# Binding a glycine-rich surface on formylmethanofuran dehydrogenase subunit C

How does a small protein grip a surface where so many residues have no side chain? This site mixes glycine-rich loops with short strands carrying both hydrophobic and charged groups, and any polar atom that a binder buries there needs a partner in place of water. The target is subunit C of the archaeal molybdenum-containing formylmethanofuran dehydrogenase 1, possibly just one domain of it, and the design is an 89-residue minibinder. Every structure and effect reported here rests on a computed assessment of the interface, not on measurement.

Target sequence: MSGGKILIDGNARSQLGGGITGGEIVVRRNVENFCGIRQGGGTILVKGSAVRGVGAEMNAGTVAVCGEIKQFTPGFVETGRENNPKLGENQLVGCFTKFAGDYAISKNPKGILYALDNNIVDNRGR

Starting binder: GPFIINLEDIDDPKMEPDKDTIKISKLSDDGTLEVTLTKGDKVYKATMTPKDVEKFQKAIEKNGKGYTVSDFINALKKFLKDKGLLKKQ

Predicted structure:
């Protein structure tokens, strides 16, 4: 498996992990806008919150947000739920809703977004 | 751009060591970063000033393509070695 691991020990701001095609990024706290923008592979785990645009224009890979997502990215569609999902080597805790996207850029996108059920405040992904 | 990680946006330092990992922490309020590279049992550290961060970011922007986290780590390691900033622990 190609990749490496980057741990951001704190917060990150906008476009964290944009464009990655493999590997793993973990943010211990919050991100701002467009986490995972144009992501084509790899895994991004945000242990805190995100603002908006998570996974914008992603075509593959996985983004997980364990805190609140204030505004969901419109092109993501709910595909199911999973308790305690394991993303790469990261074991998450809680019930997560899975979304596929970004449909704004493709009819068959391979991007996956996980959001913790208790933190879903917008119905656009449904 | 093509950046996976914007080093200028890192805030609130707290770290746990991990193998085959790069850890990036804010060292001071002026934007100086501490970079810890772990490969197996070997640990290396570097301090990057805001100017070092800017130079590195501009260098990787010119390549413009999607890339793996490993590609990012290798580019950063080369940059730090070329500048003489990387210290074995």
């Amino acid at each position: 498996m190609s990749g490496g691991k980057i741990l951001i020990d704190g917060n990150a701001r906008s476009q964290l992990g944009g464009g990655i095609t493999g590997g793993e990024i973990v943010v211990r706290r919050n991100v701002e806008n467009f986490c995972g923008i144009r992501q084509g592979g790899g895994t991004i785990l945000v242990k805190g919150s995100a603002v908006r645009g998570v996974g914008a224009e992603m075509n593959a890979g996985t983004v997980a947000v364990c805190g609140e997502i204030k505004q969901f990215t419109p092109g993501f569609v709910e595909t199911g739920r999973e308790n305690n999902p394991k993303l790469g080597e990261n074991q998450l805790v809680g019930c997560f809703t899975k979304f596929a996207g970004d449909y704004a850029i493709s009819k068959n996108p391979k991007g996956i977004l996980y959001a913790l059920d208790n933190n879903i405040v917008d119905n656009r992904g449904r | 751009g093509p950046f996976i990680i914007n080093l200028e946006d890192i805030d609130d330092p707290k770290m746990e060591p991990d193998k085959d990992t790069i850890k990036i922490s804010k060292l001071s309020d002026d934007g100086t970063l501490e970079v810890t590279l772990t490969k197996g049992d070997k640990v290396y550290k570097a301090t990057m000033t805001p100017k070092d961060v800017e130079k590195f970011q501009k260098a990787i922007e010119k390549n413009g393509k999607g890339y793996t986290v490993s590609d990012f780590i290798n580019a950063l390691k080369k940059f730090l070695k070329d500048k003489g900033l990387l210290k074995k622990q």

Each variant is made from the best design so far, called the parent. Replacements always refer to binder residues.

## The binder loop at position 19

Would the K19->G variant outcompete the starting design for the target?

Prediction: Yes, plausibly it would, and by a wide margin. The starting design, with lysine in this loop, has no reliable placement on the target. The variant finds one, yet G19 itself makes no lasting contact. Glycine may permit a backbone shape that suits the complex, or losing a long, positive side chain may help, but the contacts do not settle the matter. This variant becomes the parent.

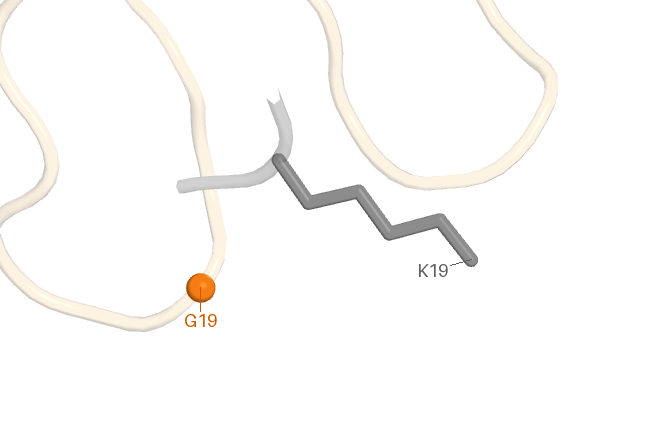
K19->G, with the old binder laid onto the new pose, the old side chain gray and the new one orange; target residues, blue in the close-ups, are too distant to be drawn here. Each close-up shows one of several predicted models, with close polar atoms joined by dashes; the text counts only contacts that most of the models share.

## The binder's N-terminal loop and first strand

Is the I4->L/M15->L variant worse at binding the target than the parent?

Prediction: Yes, it is expected to be much worse. In the parent, loop residue I4 rests against target Q15 and forms backbone hydrogen bonds with target G17 and G18, while M15, in the first strand, lies against target I6. L4 holds no steady contact, and L15 meets target L7 and R28 instead.

The binder shifts, gaining a backbone bond from its I22 to target L7 but losing the hold of its D9 on target R13. Binder I10 moves from target I8 to target D9 and G10. Both replacements remain hydrophobic, which suggests that shape matters, although neither can be blamed alone.

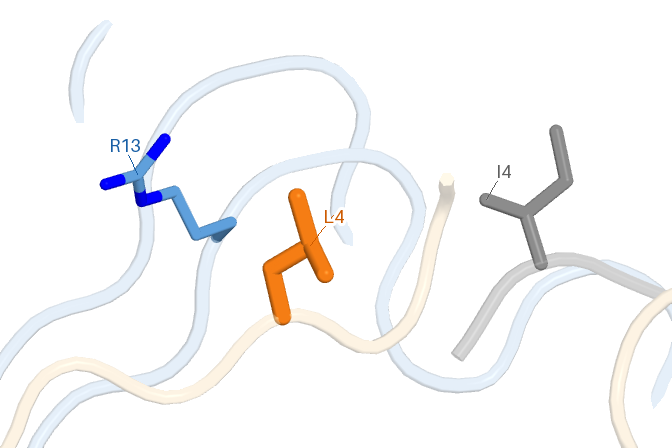
I4->L, with the old binder laid onto the new pose and target R13 drawn.

Would you keep the M15->F variant or drop it?

Prediction: Drop it; modelled binding suffers badly. M15 lies against target I6, but with phenylalanine there the binder can no longer be placed reliably. Methionine is slender and flexible, so it may fit around the branched isoleucine in a way that a rigid ring cannot.

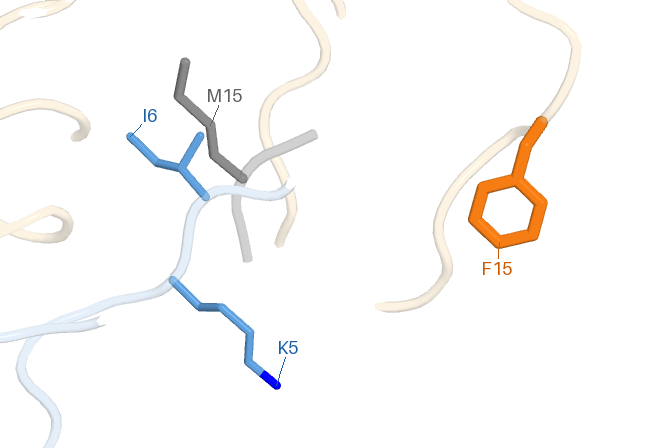
M15->F, laid onto the parent's pose beside target K5 and I6.

Does D9->Y tend to improve or spoil binding to the target?

Prediction: It tends to spoil it, severely. Binder D9 sits in a loop, touching target R13 and pairing with its backbone. The tyrosine variant has no convincing bound arrangement. A small acidic residue is a natural neighbour for arginine, and a bulky, neutral ring probably suits this spot less well.

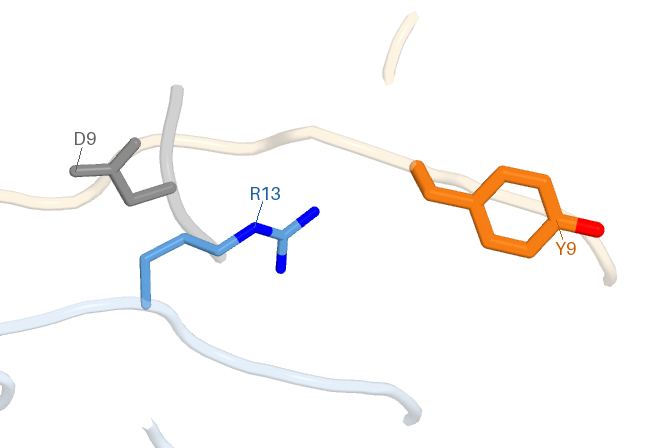
D9->Y, laid onto the parent's pose beside target R13.

## The binder's second helix and the loop before it

Can you tell whether V69->A improves this binder's affinity for the target?

Prediction: No, computed affinity drops steeply. V69, in the second helix, nestles among target G4, K5, I6, G23 and I25, with backbone hydrogen bonds to target G3 and G22. Alanine retains part of this but gives up the packing with target K5 and I25 and the bond to target G3.

The binder also moves. New contacts appear, such as binder I5 with target I8, but the backbone bonds from binder D9 to target R13 and from binder D11 to target D9 and G10 break. Valine's methyl groups seem to fill a space that keeps the wider interface aligned.

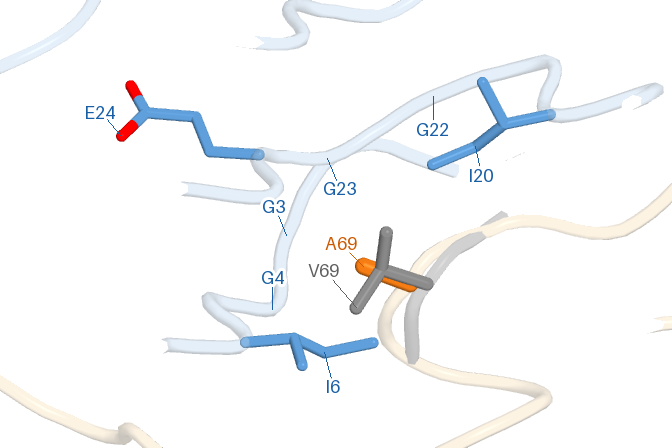
V69->A among target G3, G4, I6, I20, G22, G23 and E24.

Does the Y67->K variant gain or lose affinity compared with the parent, and why?

Prediction: It loses a great deal of its modelled affinity. Y67, in the loop before the helix, hydrogen-bonds to target T21 through its backbone, and with lysine no dependable complex emerges. Lysine has the same backbone atoms, so those bonds alone do not explain the loss. The tyrosine ring may help hold the loop in position.

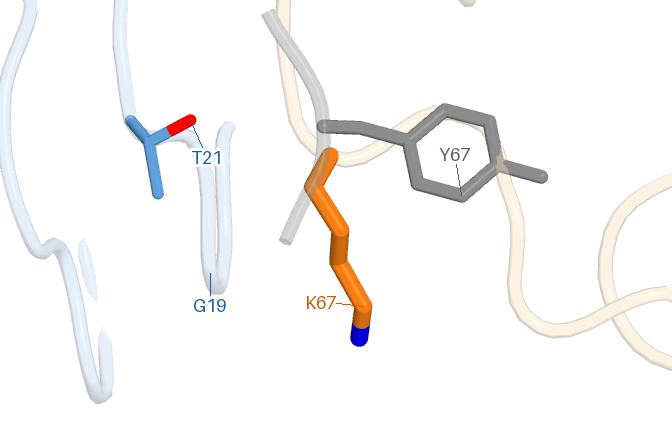
Y67->K near target G19 and T21.

Would the Y67->H variant outcompete the parent for the target?

Prediction: No, plausibly it would lose heavily. Where the parent bonds to target T21, this variant has no settled position. Histidine is aromatic but smaller and more polar than tyrosine, so if the side chain does brace the loop, simply having a ring appears insufficient.

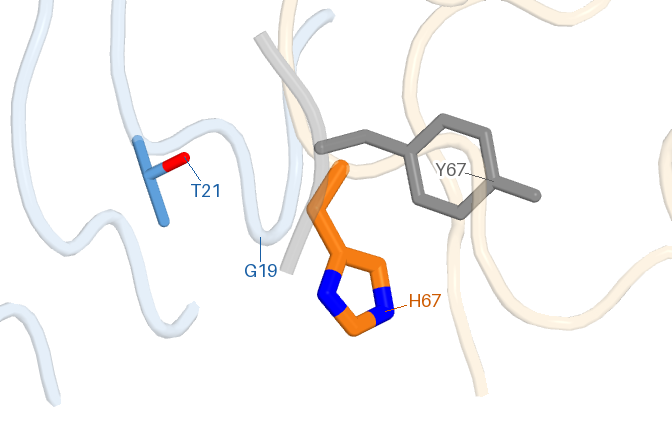
Y67->H near target G19 and T21.

Is the Y67->T/S70->T variant a poorer binder than the parent?

Prediction: Yes, it is expected to be far poorer. Alongside the link from Y67 to target T21, the parent's helix residue S70 sits against target G3 and bonds to its backbone. The variant cannot be placed with confidence. Threonine's extra methyl might crowd position 70, but other replacements of Y67 are damaging by themselves, so the share due to S70->T is unknown.

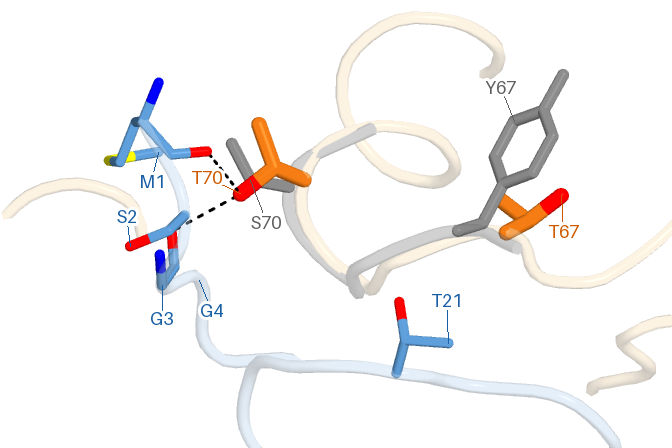
Y67->T/S70->T with target M1, S2, G3, G4 and T21.

Is the F72->M variant one to keep or to drop?

Prediction: Drop it; computed binding suffers greatly. F72 reaches from the second helix to target I6, which binder M15 and V69 also touch. Methionine leaves the binding mode unresolved. It is hydrophobic too, but the broad, rigid ring may better support this cluster or the binder's own fold.

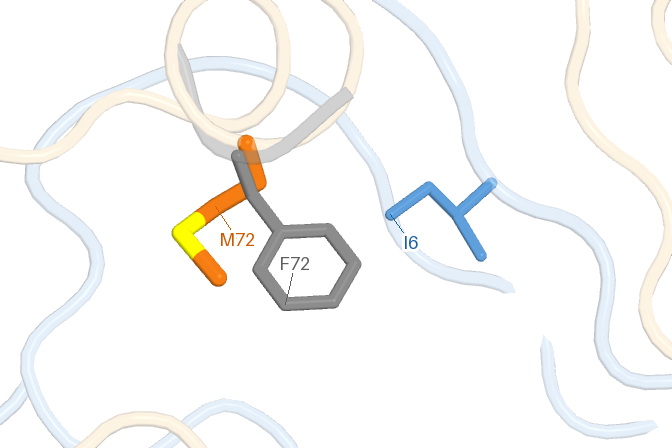
F72->M beside target I6.

## In and around the binder's strands and second helix

Does D12->N/D20->Q tend to improve binding or to spoil it?

Prediction: It tends to improve it, and greatly. Binder loop residue D12 pairs with the backbone of target D9, whereas N12 only brushes target L7, I8 and D9. Position 20, in the binder's second strand, has no lasting contact before or after. Backbone bonds from binder D11 to target G10 and from binder E16 to target K5 also disappear.

These contacts do not explain the gain. Both replacements remove a negative charge, which might ease repulsion near target D9 or within the binder, but their effects cannot be separated. Both join K19->G in the new parent.

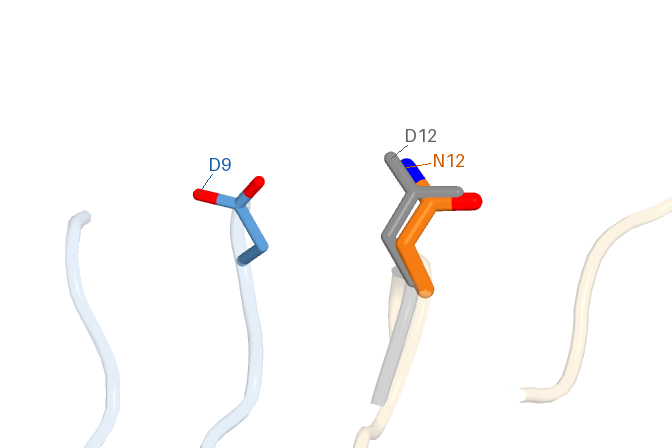
D12->N beside target D9.

Does N74->Y improve the binder's affinity for the target?

Prediction: No, expected affinity falls sharply. Neither asparagine nor tyrosine at this second-helix position makes steady contact with the target, so contacts offer no explanation. An indirect effect on the helix is possible.

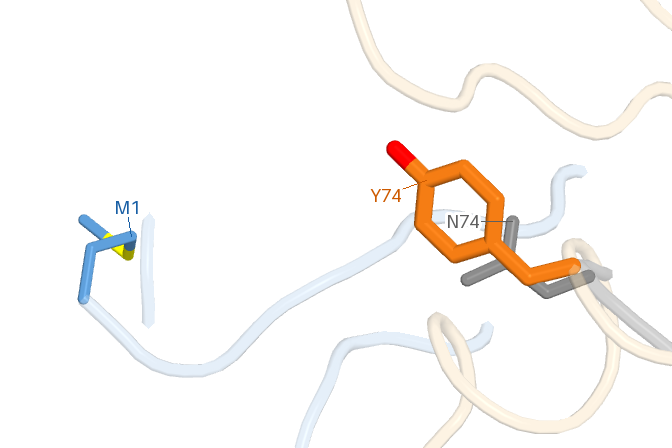
N74->Y with target M1.

Compared with the parent, does the E16->L variant gain or lose affinity?

Prediction: It loses much of its computed affinity. E16, in the first strand, only grazes target K5 in this parent, yet leucine leaves the binder without a trustworthy placement. Glutamate may offer a loose attraction to that lysine, or favour the strand's orientation by facing water. Leucine would do neither well.

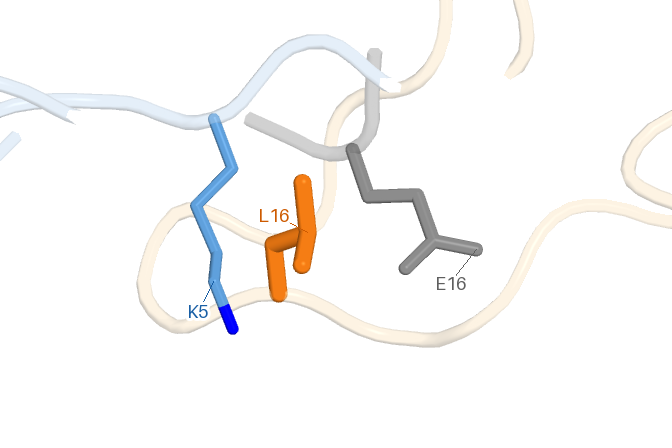
E16->L, laid onto the parent's pose beside target K5.

## Around target R13 and I6

Would the D9->E variant outcompete the parent?

Prediction: No, plausibly it would lose by a long way. In the current parent, binder D9 forms a salt bridge with target R13 in addition to its packing and backbone bond. E9 keeps the charge but has no stable contact. Taken with the tyrosine result, this suggests that aspartate's short reach matters and that charge alone is not enough.

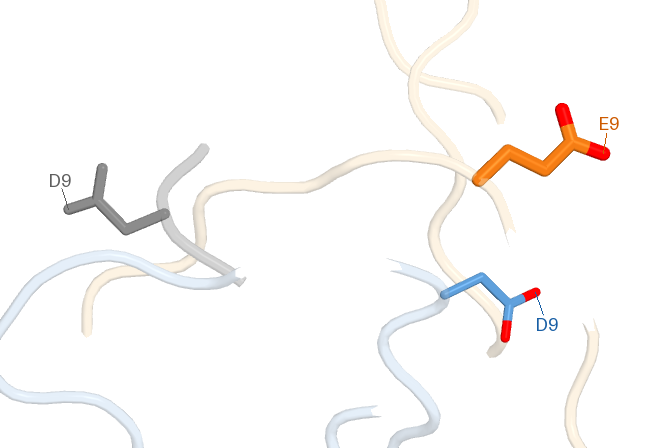
Binder D9->E, with the old binder laid onto the new pose and the target's own D9 drawn.

Is the V69->I/F72->L variant worse at binding than the parent?

Prediction: Yes, it is modelled as much worse. I69 preserves valine's packing partners and its backbone bonds to target G3 and G22. However, L72 scarcely reaches target I6, against which F72 rests, and binder I5 loses target I25. The smaller residue at 72 may give less support, or the larger one at 69 may displace its neighbours. The pair does not reveal which.

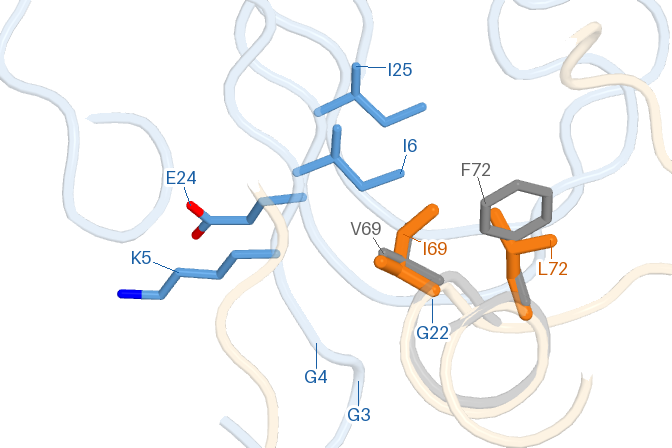
V69->I/F72->L with target G3, G4, K5, I6, G22, E24 and I25.

Would you keep or drop the V69->Q variant?

Prediction: Drop it; expected binding suffers severely. Valine's close fit among the target's glycines, I6 and I25 gives way to an uncertain complex. Glutamine probably brings too much length and polarity to this space, just as alanine seems to bring too little bulk.

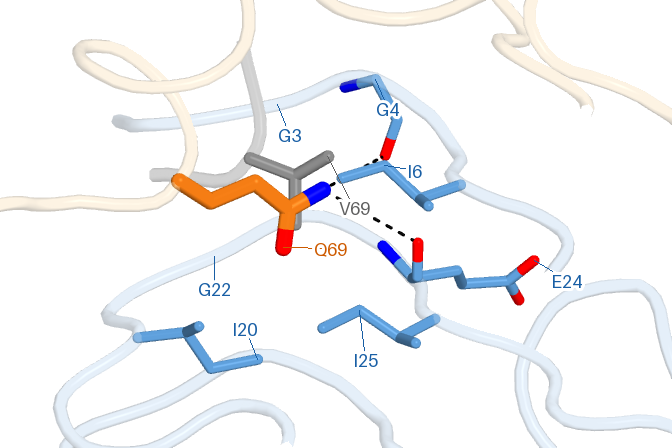
V69->Q among target G3, G4, I6, I20, G22, E24 and I25.

## Along the binder's first strand and the loop before it

Does I5->V/P13->V tend to help or harm binding?

Prediction: It tends to harm it greatly. Loop residue I5 leans on target I25, a contact that the shorter valine does not maintain. In the first strand, P13 only skims target I6, L7 and I8, while V13 settles against target I6. Despite that gain, binder I4 loses its backbone bond to target G18, and binder D11 loses its bond to target D9 and its packing with target G10. Either replacement could be loosening the loop.

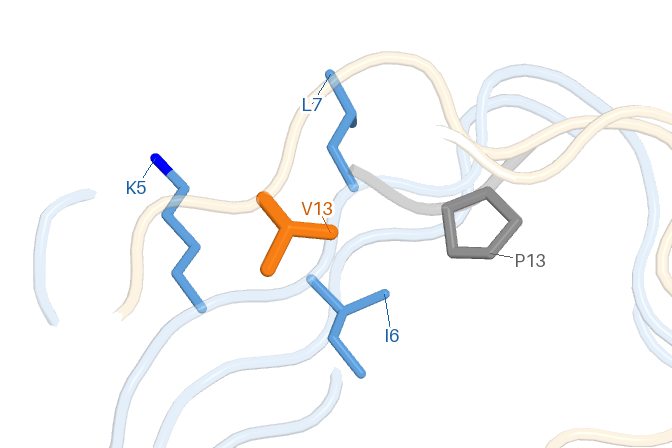
P13->V, with the old binder laid onto the new pose, beside target K5, I6 and L7.

Can you tell whether P17->A improves affinity for the target?

Prediction: Yes, computed affinity improves. P17, in the first strand, has no steady contact, and A17 only lightly touches target G4. Elsewhere, binder E16 regains its backbone bond with target K5 and the backbone of binder T68 bonds to target T21, although binder F72 stops packing against target I6. Proline restricts the backbone and lacks an amide hydrogen, so alanine may let the strand pair more easily. This replacement is carried forward.

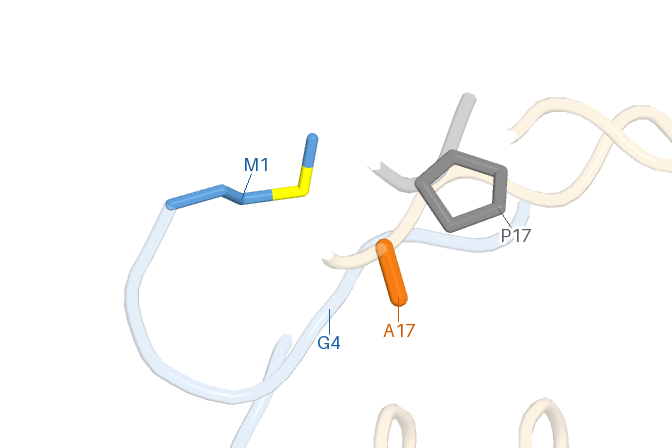
P17->A near target M1 and G4.

## The interface as a whole

The best design carries D12->N/P17->A/K19->G/D20->Q. It is predicted to bind far better than the start, with a confidently modelled interface.

Final binder: GPFIINLEDIDNPKMEADGQTIKISKLSDDGTLEVTLTKGDKVYKATMTPKDVEKFQKAIEKNGKGYTVSDFINALKKFLKDKGLLKKQ

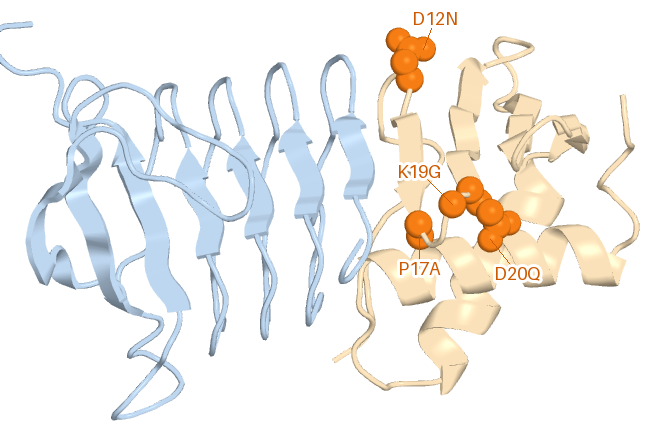
The whole final complex, with the target pale blue, the binder pale orange and the side chains that differ from the start as orange spheres.

The predictions favour a binder that meets this target backbone to backbone. Binder K14 and E16 pair with target L7 and K5 along a strand. In the N-terminal loop, I4 bonds to target G17 and G18, D9 to target R13, and D11 to target D9 and N11. Binder Y67 through S70 engage target G3, T21 and G22. Hydrophobic packing accompanies these bonds, with binder F3 on target I20, I10 on target I8 and A12, M15 on target I6, and V69 on target I6 and I25.

Among the binder side chains tried, the predictions favour compact, branched valine at 69, flexible methionine at 15, short, acidic aspartate at 9, glutamate at 16 and tyrosine at 67. Phenylalanine at 72 and asparagine at 74 also fare better than their replacements, though neither holds a steady target contact in the final complex. The case for keeping binder I4, I5, P13 and S70 is less certain, since each is changed only in a pair.

The changes to avoid are those that alter size, shape or polarity at the main contact positions, even one as mild as aspartate to glutamate. The predicted gains come at positions that end up with little or no target contact: glycine at 19, alanine in place of proline at 17, and neutral amides together at 12 and 20.